Student: The target is a TonB-dependent receptor plug domain-containing protein from a Gemmatimonadota bacterium. The site spans several strands and neighboring helices and loops, and the binder is a nanobody.

Target sequence: MRPHKLNRSMVASFALALGLAGCAAAGGAGMGGGSANELLAEDFTPDMQVLTLYQAVQRLRPAWLRGRGGQNPRVYVDGVMRGGLDELEALRVDQVQGAERMSPSDATTRYGTDHGGGVIFVLLRR

Starting nanobody: QLQLVESGGGLVQAGGSLRLSCTASGFGLRMGWFRQGPGKEREFVASINTIDGSTYYADSVKGRFTISRDNAKNTLYLQMNSLKSEDTAVYYCAASELPLPRGASREEYYLYWGKGTRVTVSS

Predicted starting complex, target first:
């Protein structure tokens, strides 16, 4: 499966629009439900670029790594189910365009009861 | 891999209306419309979260365009009203496996794309 097309102009523009006190300083991206479930490329600091995605998520979103009801999260990369949390160890932060967590309830609704621990979606850079 | 096919484009007079359709082999977590006008970069038009139905619109189309979906038919719609010459573009259907609210308007977060349908608004 090939990654999607990237638009470098859009990435730069939107990163600047989101980078000020309103979004990052208010903590809305990290404090709200929707923001707590998402990581964009700019959310990873420069010192994290050499980390595995597991290490970065552990630092930024430790709650994503917890399971529910005896089930761990399922990991999807570029829309393809890869497996469990060990898949995050195989990815480096510098390969990642973004990641998002789907709650256990939403994951069960969309994918069925074998996704009762939730989902972590990962989109890779091209 | 999702397959996306747009239809419904055509020639329409300014002030008119047109409805675009996108037939998909399945929905991503976010479905969207982008457009590329002559000599311009591709730009965001509208998107919808397929789980909760929330919608986002570019400022240039708010109040004139409506995104919607029919889950039973795997079809995404764009109702375009009060069309202007600056709406002339090739319109693309796109899908993301990331429902990211902050990424909803950023084309790099859309993994699958149709080939586009042309809309021409004559003055």

Tutor: Every structure and binding outcome here is computed by a prediction model rather than measured. Numbering is sequential along each chain, without an antibody scheme, and residues are the binder's unless marked as the target's.

Student: Y109 rests against target L40, Q97 and L123, hydrogen-bonding to that glutamine's side chain and backbone. Does Y109L reduce affinity?

Tutor: Yes, predicted affinity decreases, so the starting design remains our reference, the best so far. The pose shifts, and leucine keeps only the packing against target Q97 and L123. The lost hydrogen bonds and shorter reach probably matter here.

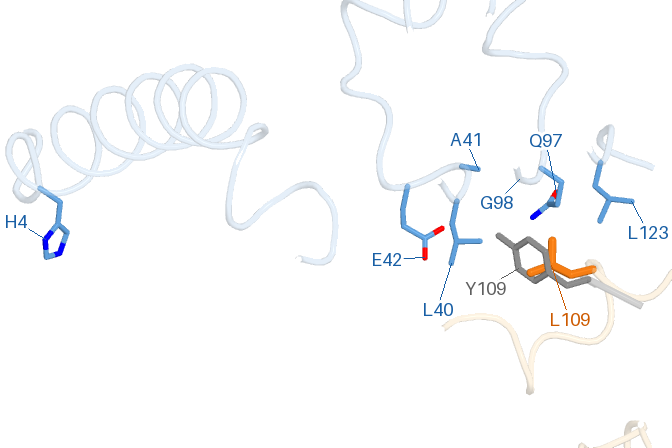
Y109L near target L40, Q97 and L123, with the old side chain gray, the new one orange and target residues blue. In every panel, a dashed line is a polar contact in that particular model; the discussion ignores those that don't recur across predictions.

Student: Does the same Y109L weaken or strengthen the grip when joined by G28N, at a glycine with no lasting contact?

Tutor: It weakens the predicted grip. No reliable pose emerges, so contacts cannot tell us what asparagine does.

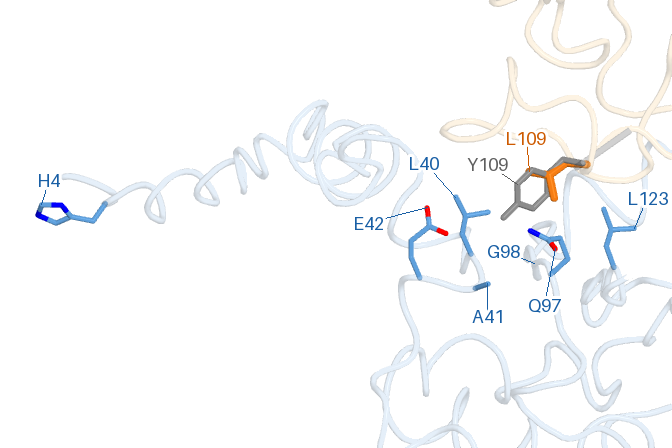
Y109L in the G28N variant, near target L40, Q97 and L123.

Student: Neither G28 nor S105 touches the target consistently. Does G28W with S105Y weaken or strengthen binding?

Tutor: It weakens predicted binding. The placement is uncertain, leaving the loss unexplained and neither aromatic residue individually to blame.

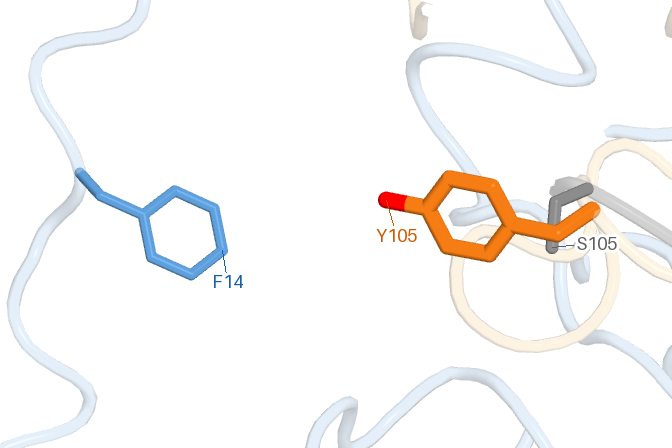
S105Y, shown with target F14.

Student: R102 forms salt bridges with target E38 and D43, makes a backbone hydrogen bond to the former and touches target L40. With R102L and, at the tyrosine, Y109M, is the variant stronger or weaker than the reference?

Tutor: Much weaker in the prediction, with no dependable pose. Losing both a complementary charge and the tyrosine's hydrogen bonds is a plausible cause.

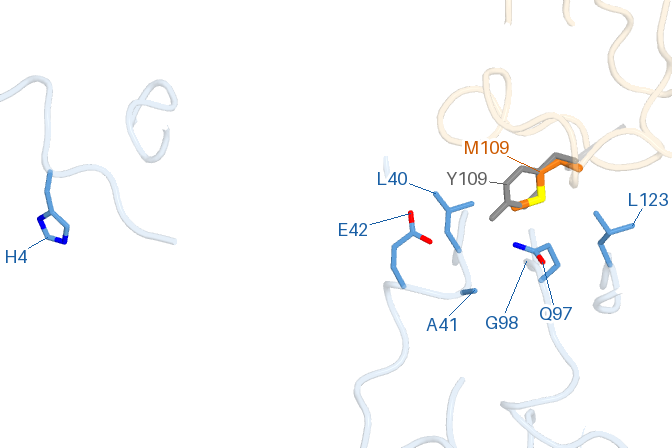
Y109M beside target L40, Q97 and L123.

Student: L100 lies against target E38, L40 and E100, with a backbone hydrogen bond to the last, while R106 pairs with target E42. Does L100Y with R106V reduce affinity?

Tutor: Yes, computed affinity falls, and the pose is unresolved. Valine cannot form the salt bridge, and tyrosine may fit poorly, but their effects cannot be separated.

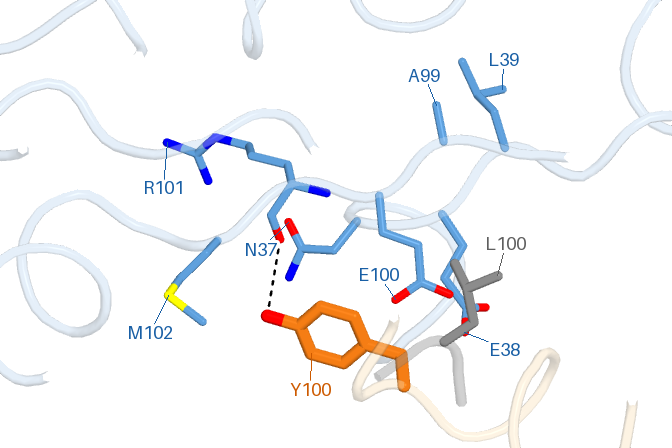
L100Y near target E38 and E100.

Student: L111 touches target D78 and L123. Does L111R loosen or tighten the grip?

Tutor: Neither, the predicted grip is essentially unchanged, and the reference stays. In a shifted pose, arginine forms a salt bridge with target D78, hydrogen-bonds to the target L124 backbone and touches target L123 and R126. Repulsion from that last residue may cancel the gains.

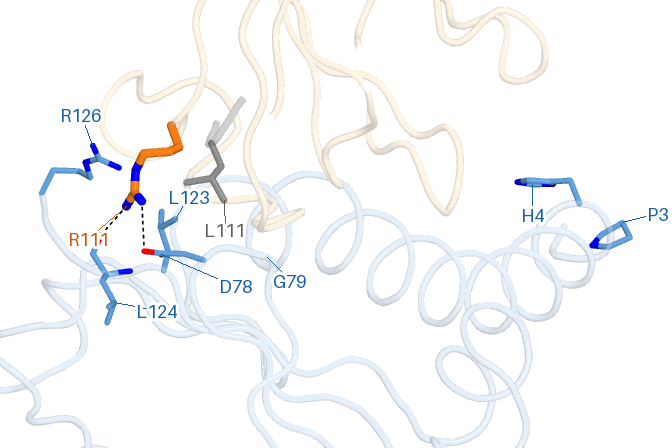
L111R among target D78, L123, L124 and R126.

Student: P99 sits against target E100, while P101 only grazes target E38 and E100. Does P99I with P101R weaken or strengthen binding?

Tutor: It greatly strengthens predicted binding, and this variant becomes the reference. The pose shifts, with I99 making a backbone hydrogen bond to target E100 as L100 loses its own, and R101 making one to target E38. Proline restricts the backbone and lacks an amide hydrogen, so replacing these two may let the loop pair better with the target's strands. Neither substitution can take sole credit.

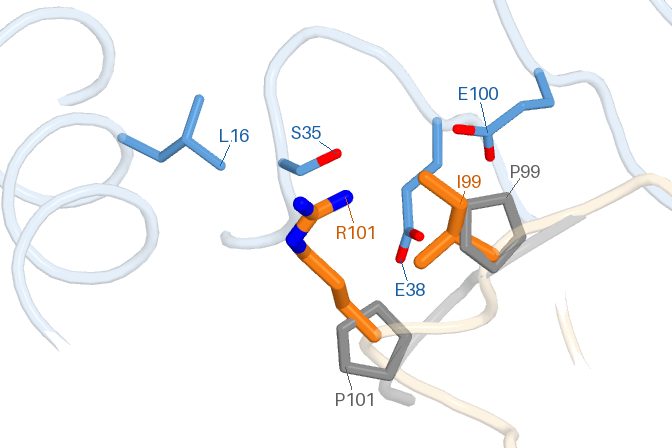
P99I and P101R near target E38 and E100, with the old binder laid onto the new pose.

Student: L100 now just brushes target E38 and L40, and R102 retains its salt bridges. Is the variant with L100H and R102V stronger or weaker than the reference?

Tutor: Weaker, as modelled. The binder shifts, and histidine contacts target N37, E38 and E100, with a backbone hydrogen bond to the last. Valine touches only target L40, so the lost charge pairing probably outweighs any gain.

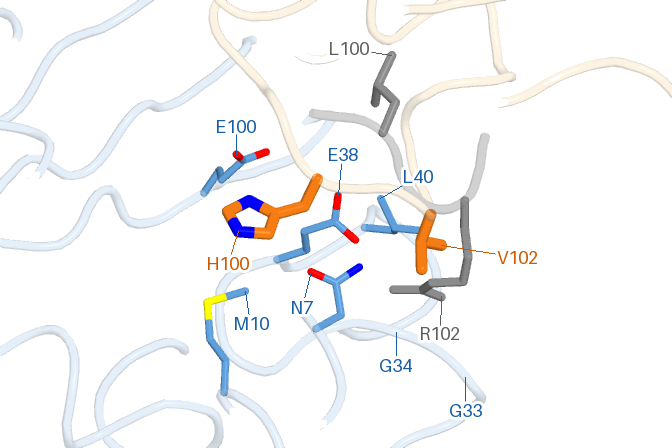
L100H and R102V beside target E38, L40 and E100.

Student: E97 touches target F121, and Y109 now also hydrogen-bonds to the target A41 backbone. Does E97L with Y109L reduce affinity?

Tutor: No, predicted affinity seems steady, and neither is kept. L97 still touches target F121, while L109 meets target L40 and Q97 without hydrogen bonds. R101 gains a hydrogen bond to target S35 and a salt bridge with target E100. Those gains, or removing the glutamate's charge, may offset losing tyrosine.

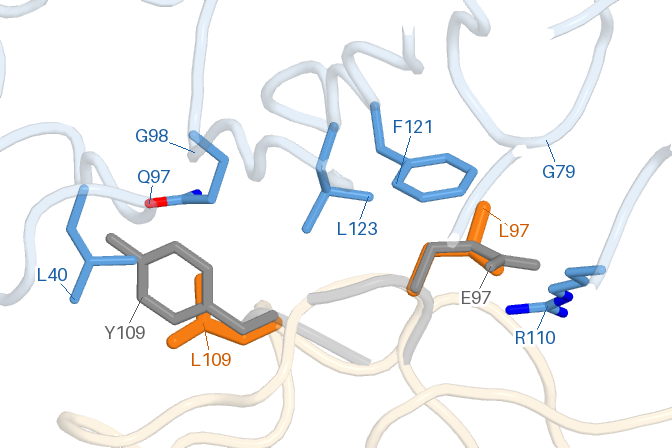
E97L and Y109L near target L40, Q97 and F121.

Student: R102 pairs with target E38 and D43, while E108 touches target Q97 and makes a backbone hydrogen bond with target R126. Does R102H with E108T weaken or strengthen the grip?

Tutor: It sharply weakens the computed grip. Histidine touches target G34 and S35 and hydrogen-bonds to target E38, and threonine hydrogen-bonds to target Q97. Both salt bridges disappear, suggesting that mostly neutral histidine suits this acidic patch poorly, although E108T may contribute.

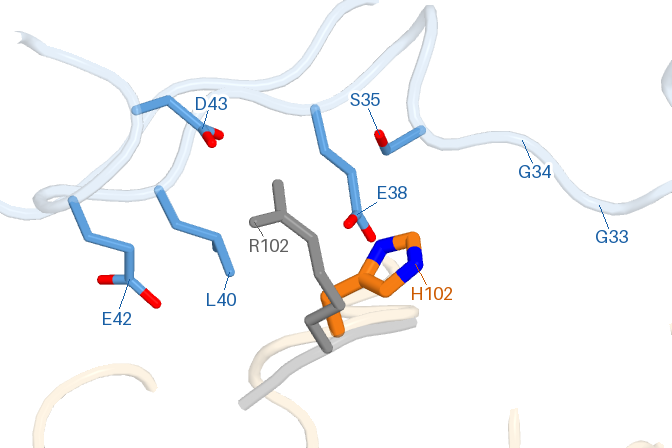
R102H near target G34, S35, E38 and D43.

Student: L29 rests on target M102, and R30 has no stable contact. Does L29N with R30H weaken or strengthen binding?

Tutor: It strengthens predicted binding, and both enter the reference. The pose shifts, N29 hydrogen-bonds to target Y111, and T50 to target R110. A polar residue may suit this helical edge, though H30, still without a stable contact, could help indirectly.

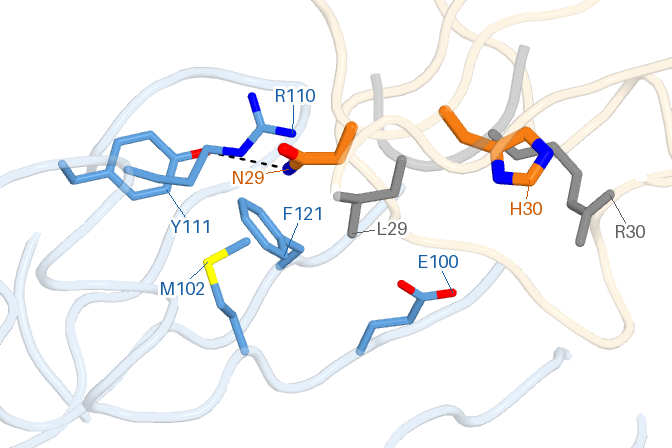
L29N and R30H, shown with target M102, R110 and Y111.

Student: R106 forms a salt bridge with target E42. Is the R106P variant a stronger or weaker binder?

Tutor: A far weaker one, by prediction. Proline makes no lasting contact, the pose moves, and N29 loses its bond to target Y111. Besides removing the charge, proline may distort the loop.

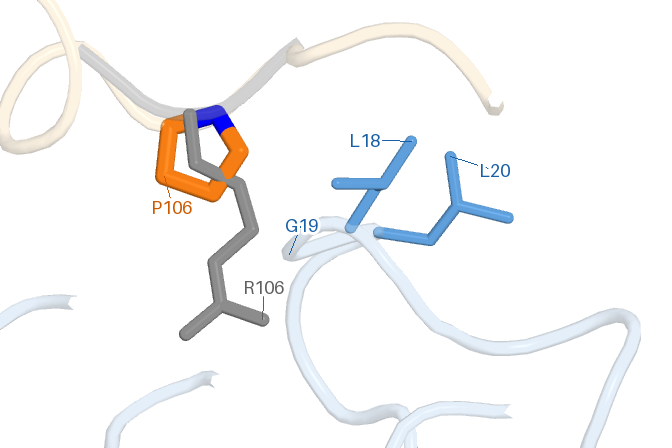
R106P with target L18, G19 and L20, the old binder laid onto the new pose.

Student: I51 skims target M102, D106 and R110, and L111 contacts target D78 and L123. Does I51V with L111D reduce affinity?

Tutor: Yes, affinity is expected to decrease. In a shifted pose, valine settles against target M102 and R110, but aspartate scarcely reaches target L123. Lost packing and a negative charge near target D78 are plausible causes, though I51V is not tested alone.

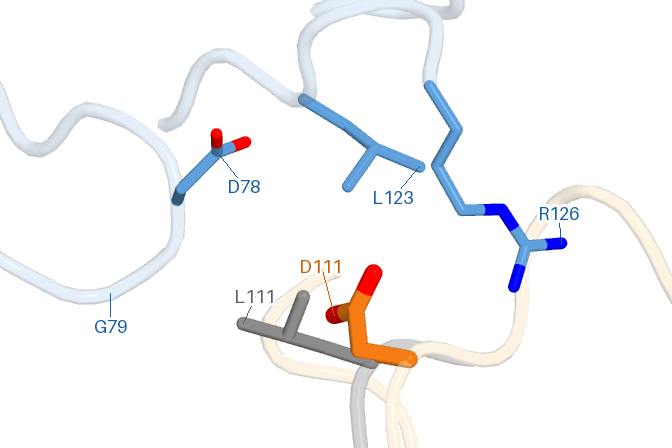
L111D near target D78, L123 and R126.

Student: E97 now lies against target G79. Does E97A loosen or tighten the grip?

Tutor: It tightens the predicted grip and joins the reference. Alanine packs against target D78, and L98 and I99 gain packing on target G98 and E100, respectively. N29 trades its bond to target Y111 for contact with target F121. Removing an acid near target D78 probably relieves repulsion, and the smaller size may help.

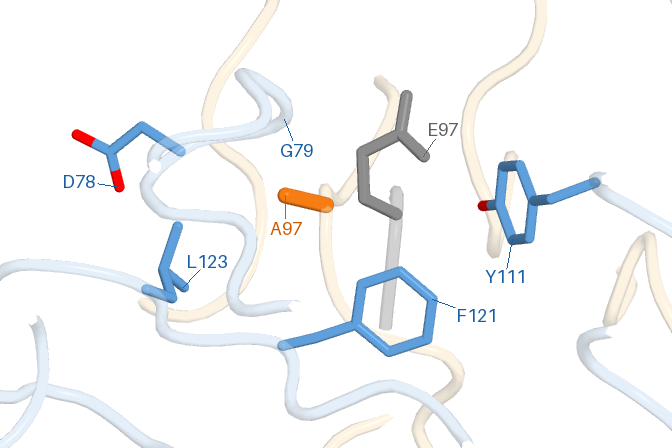
E97A beside target D78, G79 and F121.

Student: L100 makes a backbone hydrogen bond to target E100, and L111 touches target D78, L123 and R126. Does L100W with L111V weaken or strengthen binding?

Tutor: It greatly weakens modelled binding. Tryptophan keeps the bond and adds packing on target E38, L40 and E100, while valine retains only target L123. The bulky ring may strain the loop, or valine may be too short; the contacts don't settle which.

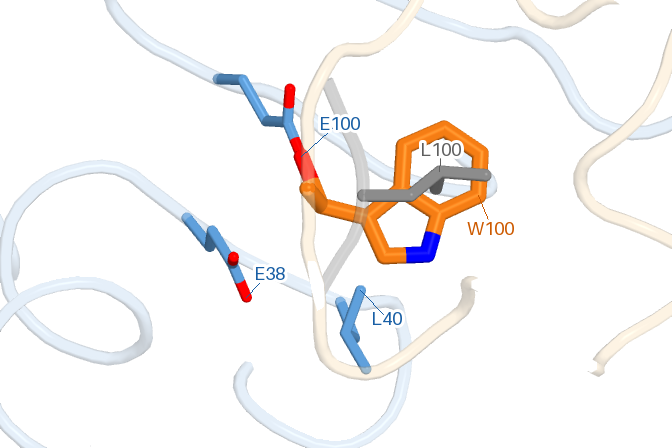
L100W near target E38, L40 and E100, with the old binder laid onto the new pose.

Student: Y109 still covers target L40, Q97 and L123 and hydrogen-bonds to target A41 and Q97. Is the Y109V variant stronger or weaker than the reference?

Tutor: It is predicted to be far weaker. Valine only brushes target Q97, L123 and R126, and probably lacks the reach and polar group needed to replace tyrosine.

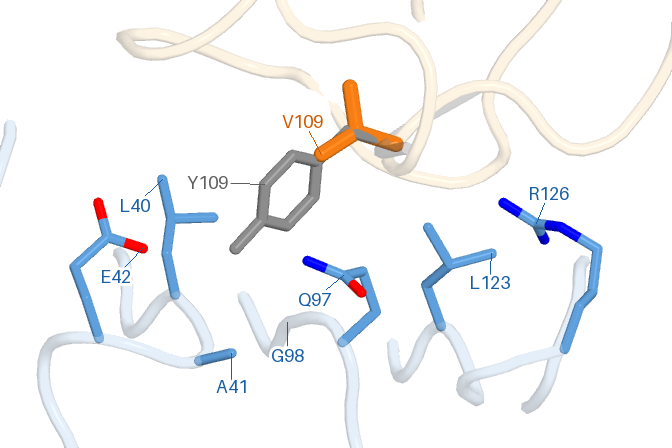
Y109V near target L40, A41, Q97 and L123.

Student: Which design is best overall?

Tutor: The one carrying L29N, R30H, E97A, P99I and P101R. It is predicted to bind far better than the start, with a confidently modelled interface.

Final sequence: QLQLVESGGGLVQAGGSLRLSCTASGFGNHMGWFRQGPGKEREFVASINTIDGSTYYADSVKGRFTISRDNAKNTLYLQMNSLKSEDTAVYYCAASALILRRGASREEYYLYWGKGTRVTVSS

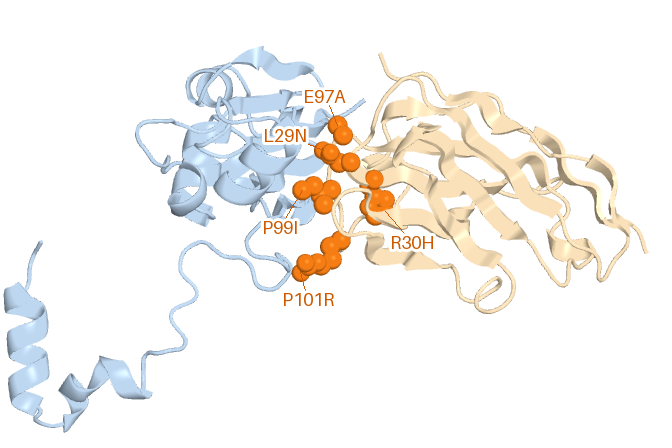
The final complex, with the target pale blue, the binder pale orange and substituted side chains as orange spheres.

Student: What does this target want from a binder?

Tutor: The predictions favor a loop whose backbone at positions 99 to 101 hydrogen-bonds to target E100 and E38, with arginine at 102 for target E38 and D43 and at 106 for target E42. They favor tyrosine at 109 for packing and hydrogen bonds around target Q97, and small, neutral alanine at 97 beside target D78. Leucines at 98, which is never varied, and 111 cover the hydrophobic surface around target L123, though arginine is tolerated at 111. Polar N29, introduced together with H30, ends up hydrogen-bonded to target R110.

They argue against proline at 106, the proline pair at 99 and 101, and a short side chain at 109, where leucine breaks even only alongside E97L. Less certainly, because the evidence comes from paired substitutions, they disfavor losing the charge at 102, aromatic rings at 100, and aspartate or valine at 111.